# Editing a minibinder against a Micavibrio DUF3658 protein

The target is a DUF3658 domain-containing protein from unclassified Micavibrio.

Target sequence: MRRMSNDEIMSQADQDVLFDAMILECLDEEFTKINVLISKVFDALPEAGYTPHVDTGAEIAERLYILIDNGAVYVEGNMRRWRDAAVKLPD

Starting binder: MNISKELGEAVIEKLKKMLSPEIFEALIEMVRELLGEGDASYEIIEDAFEDVFDLVEEEEDDDYVLLKLWPLFYMLFQYVYGVIRRARRRRRSQ

This is the structural model for those sequences.
């Protein structure tokens, strides 16, 4: 099932909604390493009609950082070395 | 993470523009060594990429810049692992 084709032009607001939803779908109540989360979201994007490109990993990370800042995602670990940090859904 | 050859090449080009020449050369030399040996485990490759990224962290203090750079490193790491894994499968099937 595909909701968007590779040829569709996607607004930044639409991308933000998609990436946020994908991040939250890939998390649960147990900690996940940030690299693992980015990998899961990256691999799931084509099914949603989004073709990953060179900046997509960083764009996922940017949305994750925003979700952490907003309190929608919990983080443990050193955010200066976020590659060693882990994330989960709030209790 | 599946990284096509085309995407892997784009990552390398972006890293060349973002990294100091010294760190970029260290990265590329490390990649050449891993590919030349062709038998490194996932963990050995991961550690090698983390060791080079430690050099980036020593030079770069801006968390936003680091947030952009590590995913590029991780994508290249995944690409290199994919190349090595495919080469190992070909050797076993001969």
């Amino acid at each position: 099932m595909r909701r968007m084709s590779n040829d569709e032009i996607m607004s930044q607001a639409d991308q933000d909604v998609l990436f946020d939803a994908m991040i939250l779908e890939c998390l649960d109540e147990e900690f996940t390493k940030i690299n693992v989360l980015i990998s899961k979201v990256f691999d799931a994007l084509p099914e949603a009609g989004y073709t990953p490109h060179v900046d997509t990993g960083a764009e996922i990370a940017e949305r994750l950082y925003i979700l952490i800042d907003n309190g929608a995602v919990y983080v443990e670990g050193n955010m200066r070395r976020w590659r060693d940090a882990a994330v989960k859904l709030p209790d | 993470m599946n990284i096509s050859k085309e995407l892997g090449e784009a990552v390398i080009e972006k890293l060349k523009k973002m990294l100091s020449p010294e760190i970029f050369e260290a990265l590329i030399e490390m990649v050449r060594e891993l590919l030349g040996e062709g038998d490194a485990s996932y963990e050995i490759i991961e550690d090698a990429f983390e060791d080079v990224f430690d050099l980036v962290e020593e030079e770069e203090d801006d968390d936003y810049v680091l947030l952009k750079l590590w995913p590029l490193f991780y994508m290249l790491f995944q690409y290199v692992y994919g190349v090595i894994r495919r080469a190992r499968r070909r050797r076993r099937s001969q």

All structures and binding outcomes here are computed predictions, with no experimental measurement behind them.

## The N-terminus and helices 3 and 4

Trial 1 makes Ile3Thr and Leu66Met in the starting binder, our first template (the best design so far). Ile3, in the N-terminal loop, rests on target Phe42, while Leu66 in helix 4 grazes target Trp82. When these edits are modeled, the complex is strongly destabilized. Met66 reaches target Arg80, but the binder shifts, and both Thr3 and Met1 leave Phe42. Threonine is probably too small and polar to cover that ring.

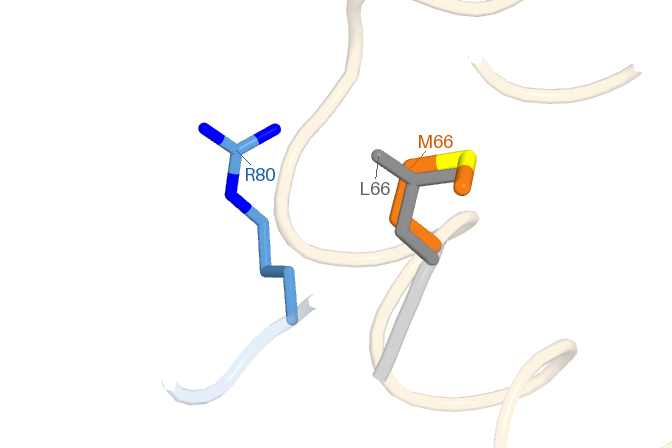
Leu66Met beside target Arg80, with the old side chain gray, the new one orange and the target's residues blue. The close-ups each come from a single predicted structure, whose polar contacts are dashed; some don't hold up in repeat predictions, and the text doesn't count them.

Trial 2 combines Glu57Asp in helix 3 with Tyr64Lys, Leu66Glu and Tyr74Lys in helix 4. The old residues meet target Arg83, Glu62, Trp82 and Asn35, respectively. With these in place, the binder is predicted to fall far short of the template. Asp57 keeps the Arg83 salt bridge and Glu66 hydrogen-bonds to Trp82, but neither lysine retains its tyrosine's partner. Replacing so much nonpolar surface with charge may be the cost.

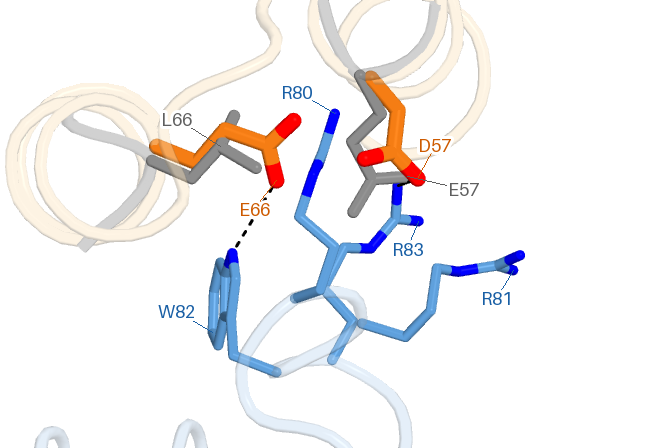
Glu57Asp and Leu66Glu near target Trp82 and Arg83, with the old binder laid onto the new pose.

Trial 3 makes Phe53Gln, Glu57Arg, Leu67Val and Lys68Leu. Phe53 brushes target Arg83 and Glu57 pairs with it; Leu67 lies against target Ala61, Glu62 and Tyr65, and Lys68 bridges to Glu62. In the model, the edits render the binder much less sticky. The binder moves, taking Val67 to target Trp82 and Leu68 to target Ala58. Arg57 lands near target Arg81 and Arg83, so repulsion plausibly compounds the lost salt bridges.

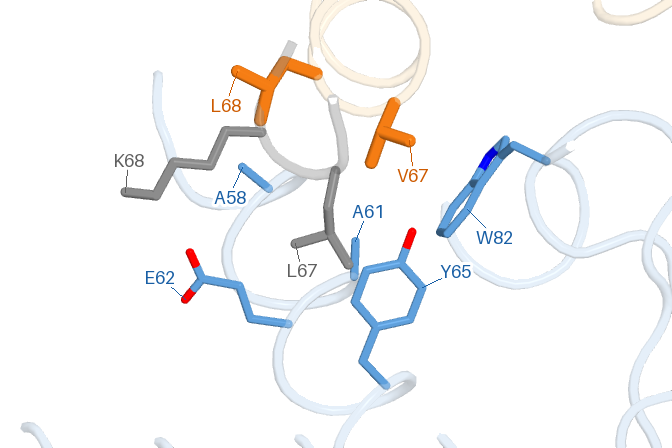
Leu67Val and Lys68Leu with target Ala58, Ala61, Glu62, Tyr65 and Trp82.

Trial 4 brings Asp54Glu, Asp63Ala, Leu66Tyr and Pro71Asp. The aspartates pair with target Arg83 and Arg80, Leu66 skims target Trp82, and Pro71 in helix 4 nestles against target Gly57, Ala58 and Trp82. Predicted binding trails the template's badly. Tyr66 gains packing on target Arg81 and Trp82, but both salt bridges go and Asp71 keeps only Gly57. A carboxylate likely pays heavily for shedding water in that niche.

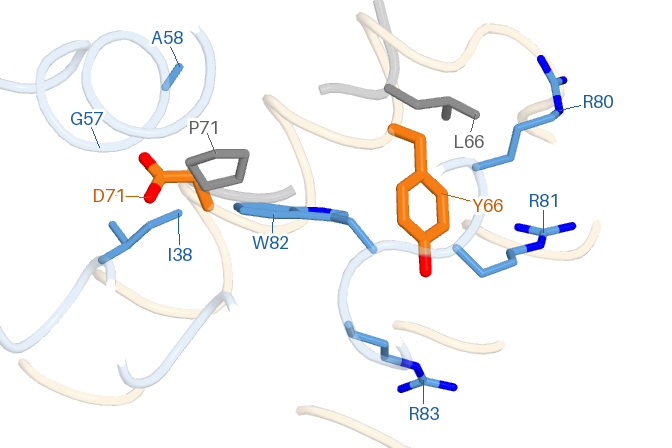
Pro71Asp and Leu66Tyr with target Gly57, Ala58, Arg81 and Trp82.

Trial 5 pairs Phe53Tyr with Glu57Asn, changing a light touch and a salt bridge from helix 3 to target Arg83. If the binder takes these edits, its complex is expected to form much less readily. Tyr53 settles on target Trp82 and Arg83, Asn57 has no lasting partner, and the pose changes. That rearrangement, which pulls binder Met1 off target Ile38 and Ser39, may outweigh the local gain.

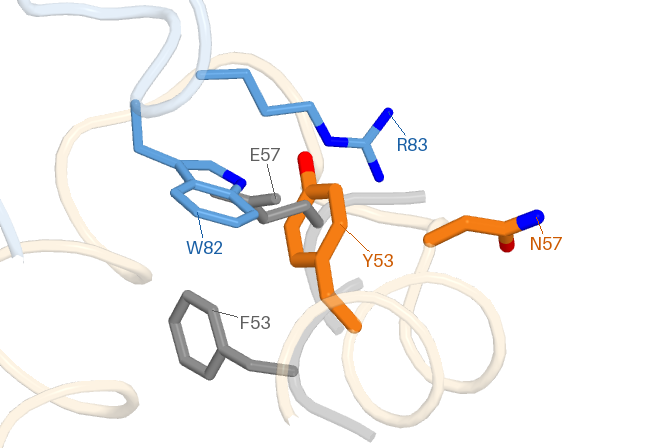
Phe53Tyr and Glu57Asn by target Trp82 and Arg83, with the old binder laid onto the new pose.

## Around target Val54, Ala58 and Trp82

Trial 6 makes Lys14Asp and Pro71Ser. Lys14 in helix 1 leans on target Val54 and pairs with target Asp55; Pro71 fills the niche at target Gly57, Ala58 and Trp82. Modeling the pair leaves the complex greatly destabilized. Asp14 now faces a like charge, and Ser71 hydrogen-bonds to the Ala58 backbone but loses Trp82. Either change could be responsible.

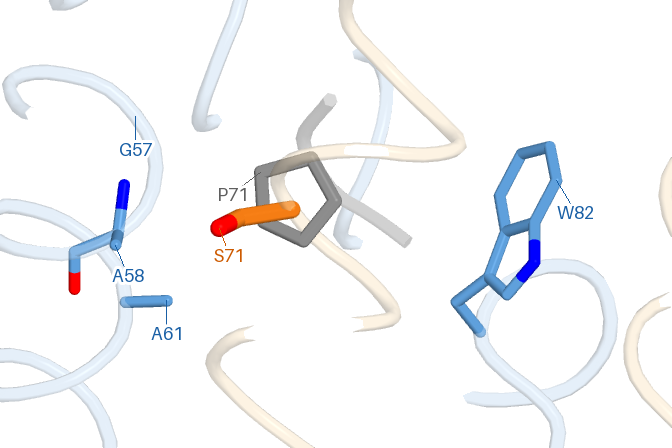
Pro71Ser with target Gly57, Ala58, Ala61 and Trp82.

Trial 7 makes Glu57Leu and Trp70Gln. Glu57 bridges to target Arg83, while Trp70 in helix 4 hydrogen-bonds to target Asn35 and lies against it, Trp82 and Arg83. With both in place, the binder is predicted to outbind the template. Gln70 hydrogen-bonds to the backbone of target Met79 and Trp82, Leu57 lies along target Arg80, and binder Asp47 and Glu50 pick up target Arg83 and Arg81. The slimmer amide may let this loop seat more closely, though the edits cannot be credited separately. This variant becomes the template.

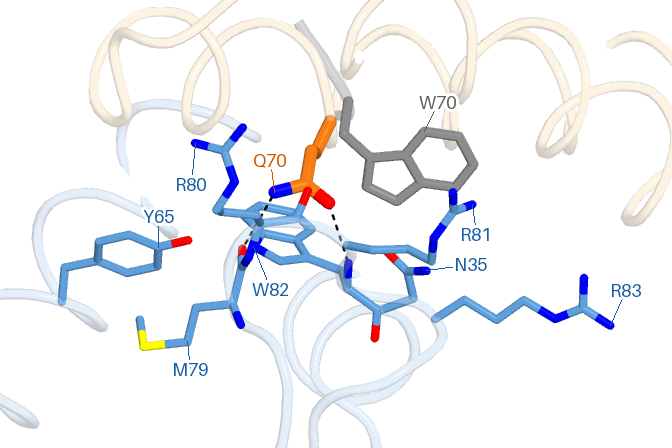
Trp70Gln with target Asn35, Tyr65 and the loop from Met79 to Arg83.

Trial 8 combines Leu7Ile, Ala10Lys, Asp61Ile and Tyr74Ile. In helix 1, Leu7 covers target Phe42, His53 and Val54, and Ala10 touches Val54; loop residue Asp61 grazes target Arg80, and Tyr74 meets target Asn35. The set renders the modeled binder far less sticky. Lys10 and Ile74 keep those partners, but Ile7 only skims its patch and Ile61 has no steady contact. Branching nearer the backbone may deny Ile7 leucine's reach.

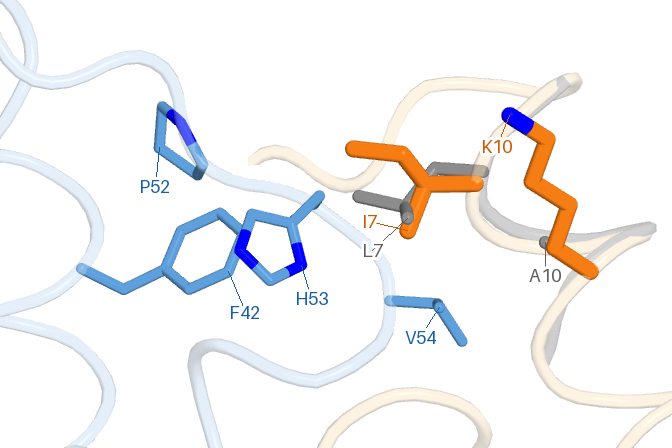
Leu7Ile and Ala10Lys with target Phe42, Pro52, His53 and Val54.

## Helix 4 and the target's helices

Trial 9 makes Asn2His and Leu67Thr. Asn2 brushes target Asp43, and Leu67 spans target Ala58, Ala61, Glu62 and Tyr65. The variant's computed binding trails that of the template. His2 remains marginal, whereas Thr67 holds only Tyr65 and binder Tyr64 lets go of Glu62. A short polar side chain probably cannot cover this stretch of helix.

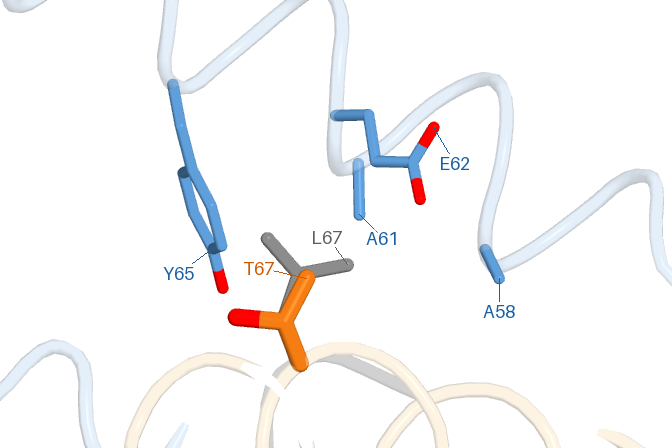
Leu67Thr with target Ala58, Ala61, Glu62 and Tyr65.

Trial 10 brings Leu7Tyr, Asp47Trp, Leu67Asp and Gln70Glu. The leucines occupy the patches around target Val54 and Ala61, Asp47 pairs with target Arg83, and Gln70 holds the target loop's backbone. With these edits, the complex is expected to form far less readily. Tyr7 adds hydrogen bonds to the target backbone, Trp47 rests on Arg83, and both new acids bridge to target Arg80. Those gains apparently cannot repay the loss of Leu67's broad packing and Gln70's backbone bonds.

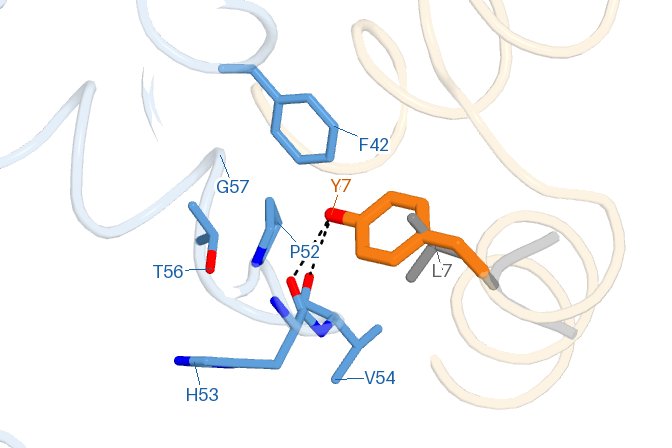
Leu7Tyr with target Phe42, His53, Val54 and their neighbors.

Trial 11 combines Asn2His, Asp63Glu, Pro71Ala and Tyr74Leu. Asn2 grazes target Asp43, Asp63 pairs with target Arg80, Pro71 sits in the niche by target Gly57, and Tyr74 touches target Asn35. When the set is modeled, the complex is stabilized. Leu74 adds target Ile38 and Trp82, the backbones of binder Met1 and His2 hydrogen-bond to Asp43, and Glu63 and Ala71 preserve the old contacts. Wider nonpolar packing and a better anchored N-terminus are both plausible reasons. All four edits pass into the template.

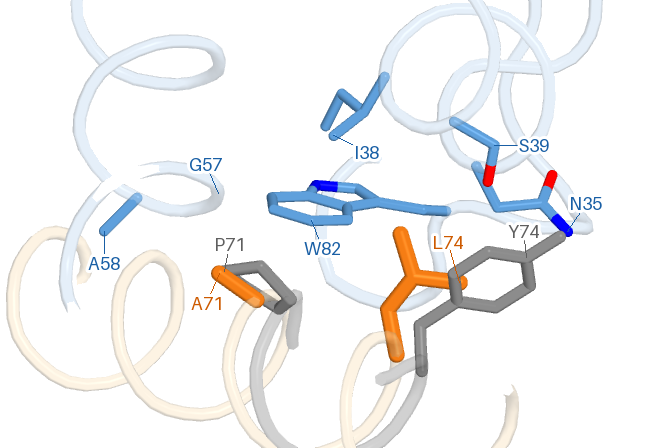
Pro71Ala and Tyr74Leu with target Asn35, Ile38, Gly57, Ala58 and Trp82.

Trial 12 makes Asp47Phe, Leu67Ile, Ala71Val and Leu72Ile. Asp47 bridges to target Arg83, Leu67 and Ala71 flank target Ala58, and Leu72 skims target Val54. So edited, the binder is predicted to underperform the template by a wide margin. Phe47 and Ile72 find no stable partner, and Ile67 meets only target Tyr65 and Trp82, although Val71 keeps its contacts. Besides the lost salt bridge, beta-branched residues may fit this helix face poorly.

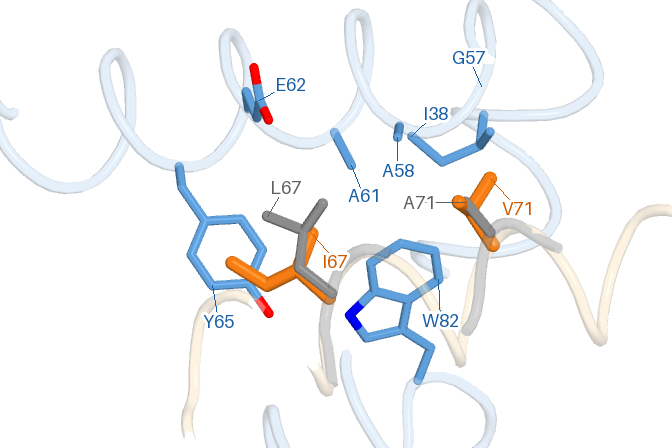
Leu67Ile and Ala71Val with target Gly57, Ala58, Ala61, Tyr65 and Trp82.

Trial 13 pairs Glu60Asp with Leu74Asp. Glu60, in a loop, just reaches target Arg80; Leu74 sits among target Asn35, Ile38 and Trp82. By prediction, the pair makes the binder much less sticky. The variant cannot be placed reliably, so there are no new contacts to interpret. My suspicion falls on putting a charge beside isoleucine and tryptophan.

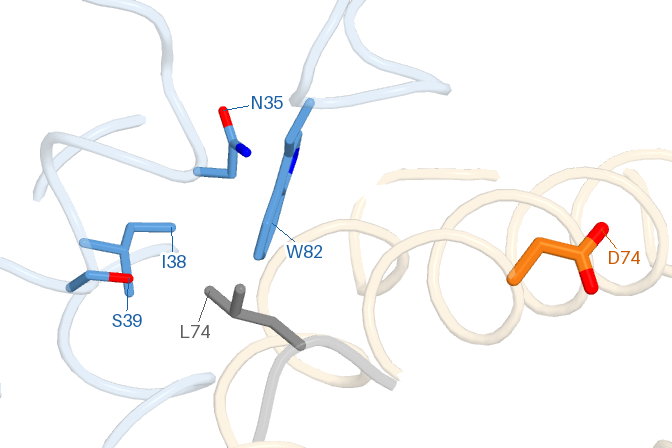
Leu74Asp, laid onto the earlier design's pose, with target Asn35, Ile38, Ser39 and Trp82.

Trial 14 makes Ala10Gly, Leu57Met, Tyr64Arg and Gln70Phe. Ala10 touches target Val54, Leu57 lies on target Arg80 and Arg81, Tyr64 hydrogen-bonds to target Glu62, and Gln70 grips the target loop's backbone. Modeled binding falls behind the template's. Gly10 and Met57 lose some packing, Arg64 bridges to Glu62, and Phe70 meets target Ile34, Asn35, Ile38 and Trp82. A phenyl ring cannot replace glutamine's hydrogen bonds, which may explain part of the decline.

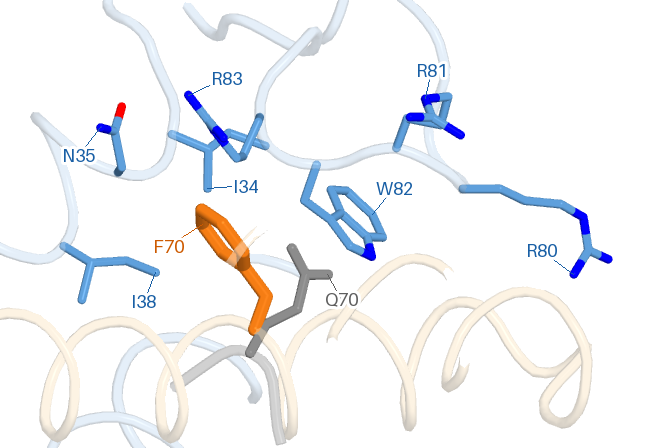
Gln70Phe with target Ile34, Asn35, Ile38 and Trp82.

## The N-terminal loop and helix 1

Trial 15 makes Met1Arg and Lys14Leu. Met1 covers target Ile38, Ser39 and Phe42, and Lys14 engages target Val54 and Asp55. If the binder undergoes these edits, the complex is predicted to form much less readily. Arg1 retains only its backbone bond to target Asp43, and Leu14 keeps Val54 without the salt bridge. Uncovering the nonpolar patch under Met1 is a likely cost.

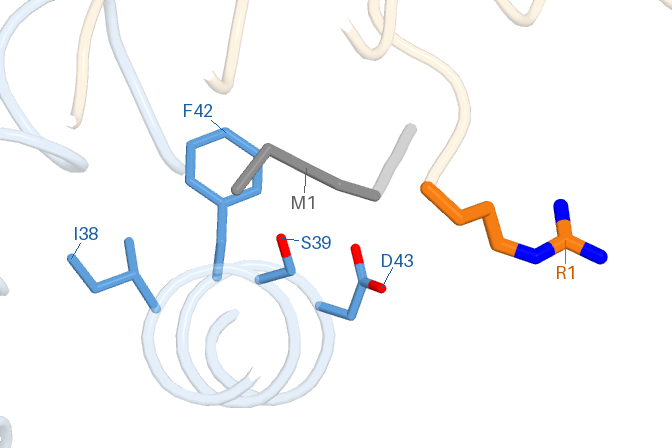
Met1Arg with target Ile38, Ser39, Phe42 and Asp43.

Trial 16 makes Lys14Glu and Asp54Glu, at residues that form salt bridges with target Asp55 and Arg81, respectively. When they are modeled, the complex is essentially unaffected. Glu54 keeps its bridge, while Glu14 merely brushes target Val54. Lysine's bridge therefore seems dispensable, which points toward Pro71Ser and Met1Arg as the larger costs in trials 6 and 15.

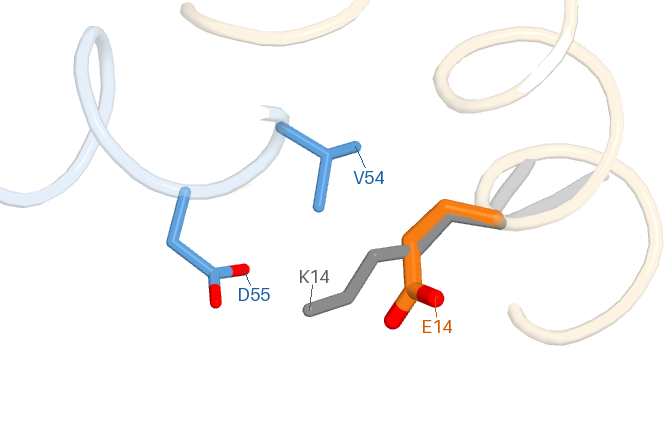
Lys14Glu with target Val54 and Asp55.

## The arginine-rich loop and the niche beside it

Trial 17 combines Lys16Arg, Glu50Asp, Leu57Glu and Asp61Tyr. Lys16 has no regular partner; Glu50 bridges to target Arg81, Asp61 to target Arg80, and Leu57 lies on both. With these in place, the binder is predicted to roughly match the template. Tyr61 disengages, but Asp50 pairs with target Arg81 and Arg83, and Glu57 with Arg81. Gains and losses plausibly cancel, and leucine does not appear essential at binder position 57.

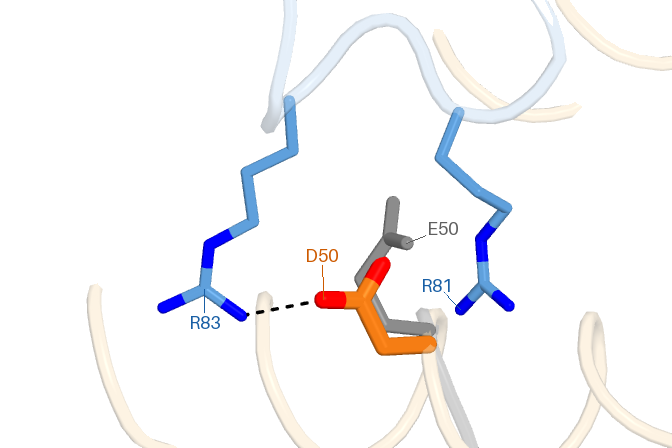
Glu50Asp with target Arg81 and Arg83.

Trial 18 makes Glu63Gln and Ala71Met. Glu63 pairs with target Arg80, and Ala71 fits against target Gly57, Ala58 and Trp82. In the model, these edits leave the binder less sticky. Gln63 gives up the salt bridge, and Met71 extends to target Ile38 as binder Met1 loses it. The missing charge, crowding in the niche, or both could account for this.

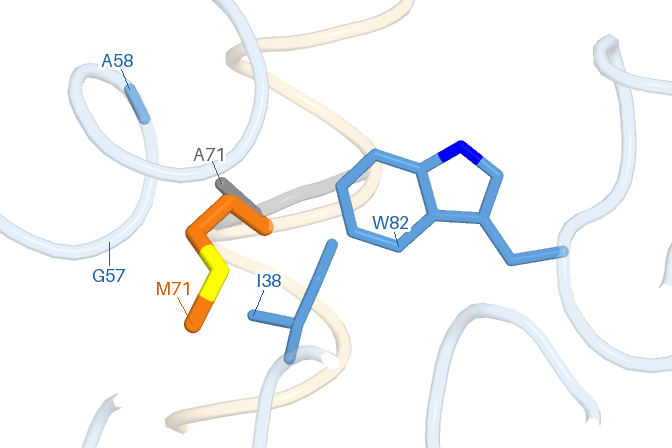
Ala71Met with target Ile38, Gly57, Ala58 and Trp82.

## The whole interface

The best design comes from trial 11 and is predicted to bind far better than the start, with a confidently modeled interface. It carries Asn2His, Glu57Leu, Asp63Glu, Trp70Gln, Pro71Ala and Tyr74Leu.

Final binder: MHISKELGEAVIEKLKKMLSPEIFEALIEMVRELLGEGDASYEIIEDAFEDVFDLVLEEEDDEYVLLKLQALFLMLFQYVYGVIRRARRRRRSQ

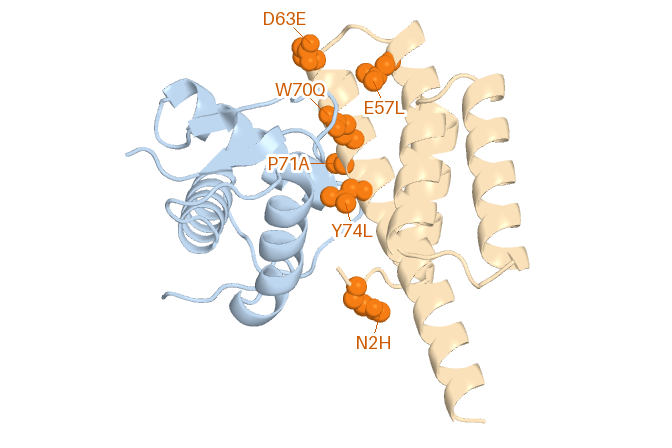
The final complex, with the target pale blue, the binder pale orange and side chains that differ from the start as orange spheres.

Every trial changes several residues, so preferences at single positions are inferences. The predictions favor a closely fitted helix 4: leucine at 67 across target Ala58 to Tyr65, a small nonpolar residue at 71 against target Gly57, and leucine at 74 by target Ile38 and Trp82. At 70 they favor glutamine, bonded to the backbone of target Met79 and Trp82. Binder Met1, Ile3 and Leu7 supply nonpolar cover around target Phe42 and Val54, and Tyr64 holds target Glu62.

Around target Arg80, Arg81 and Arg83, they favor acids at binder positions 46, 47, 50, 54, 61 and 63, with some freedom in the pairing. They disfavor charge at 1, 67, 71 and 74, beta-branching at 7 and 67, and polar or bulky residues at 71. In these models, extra salt bridges do not make up for lost nonpolar fit.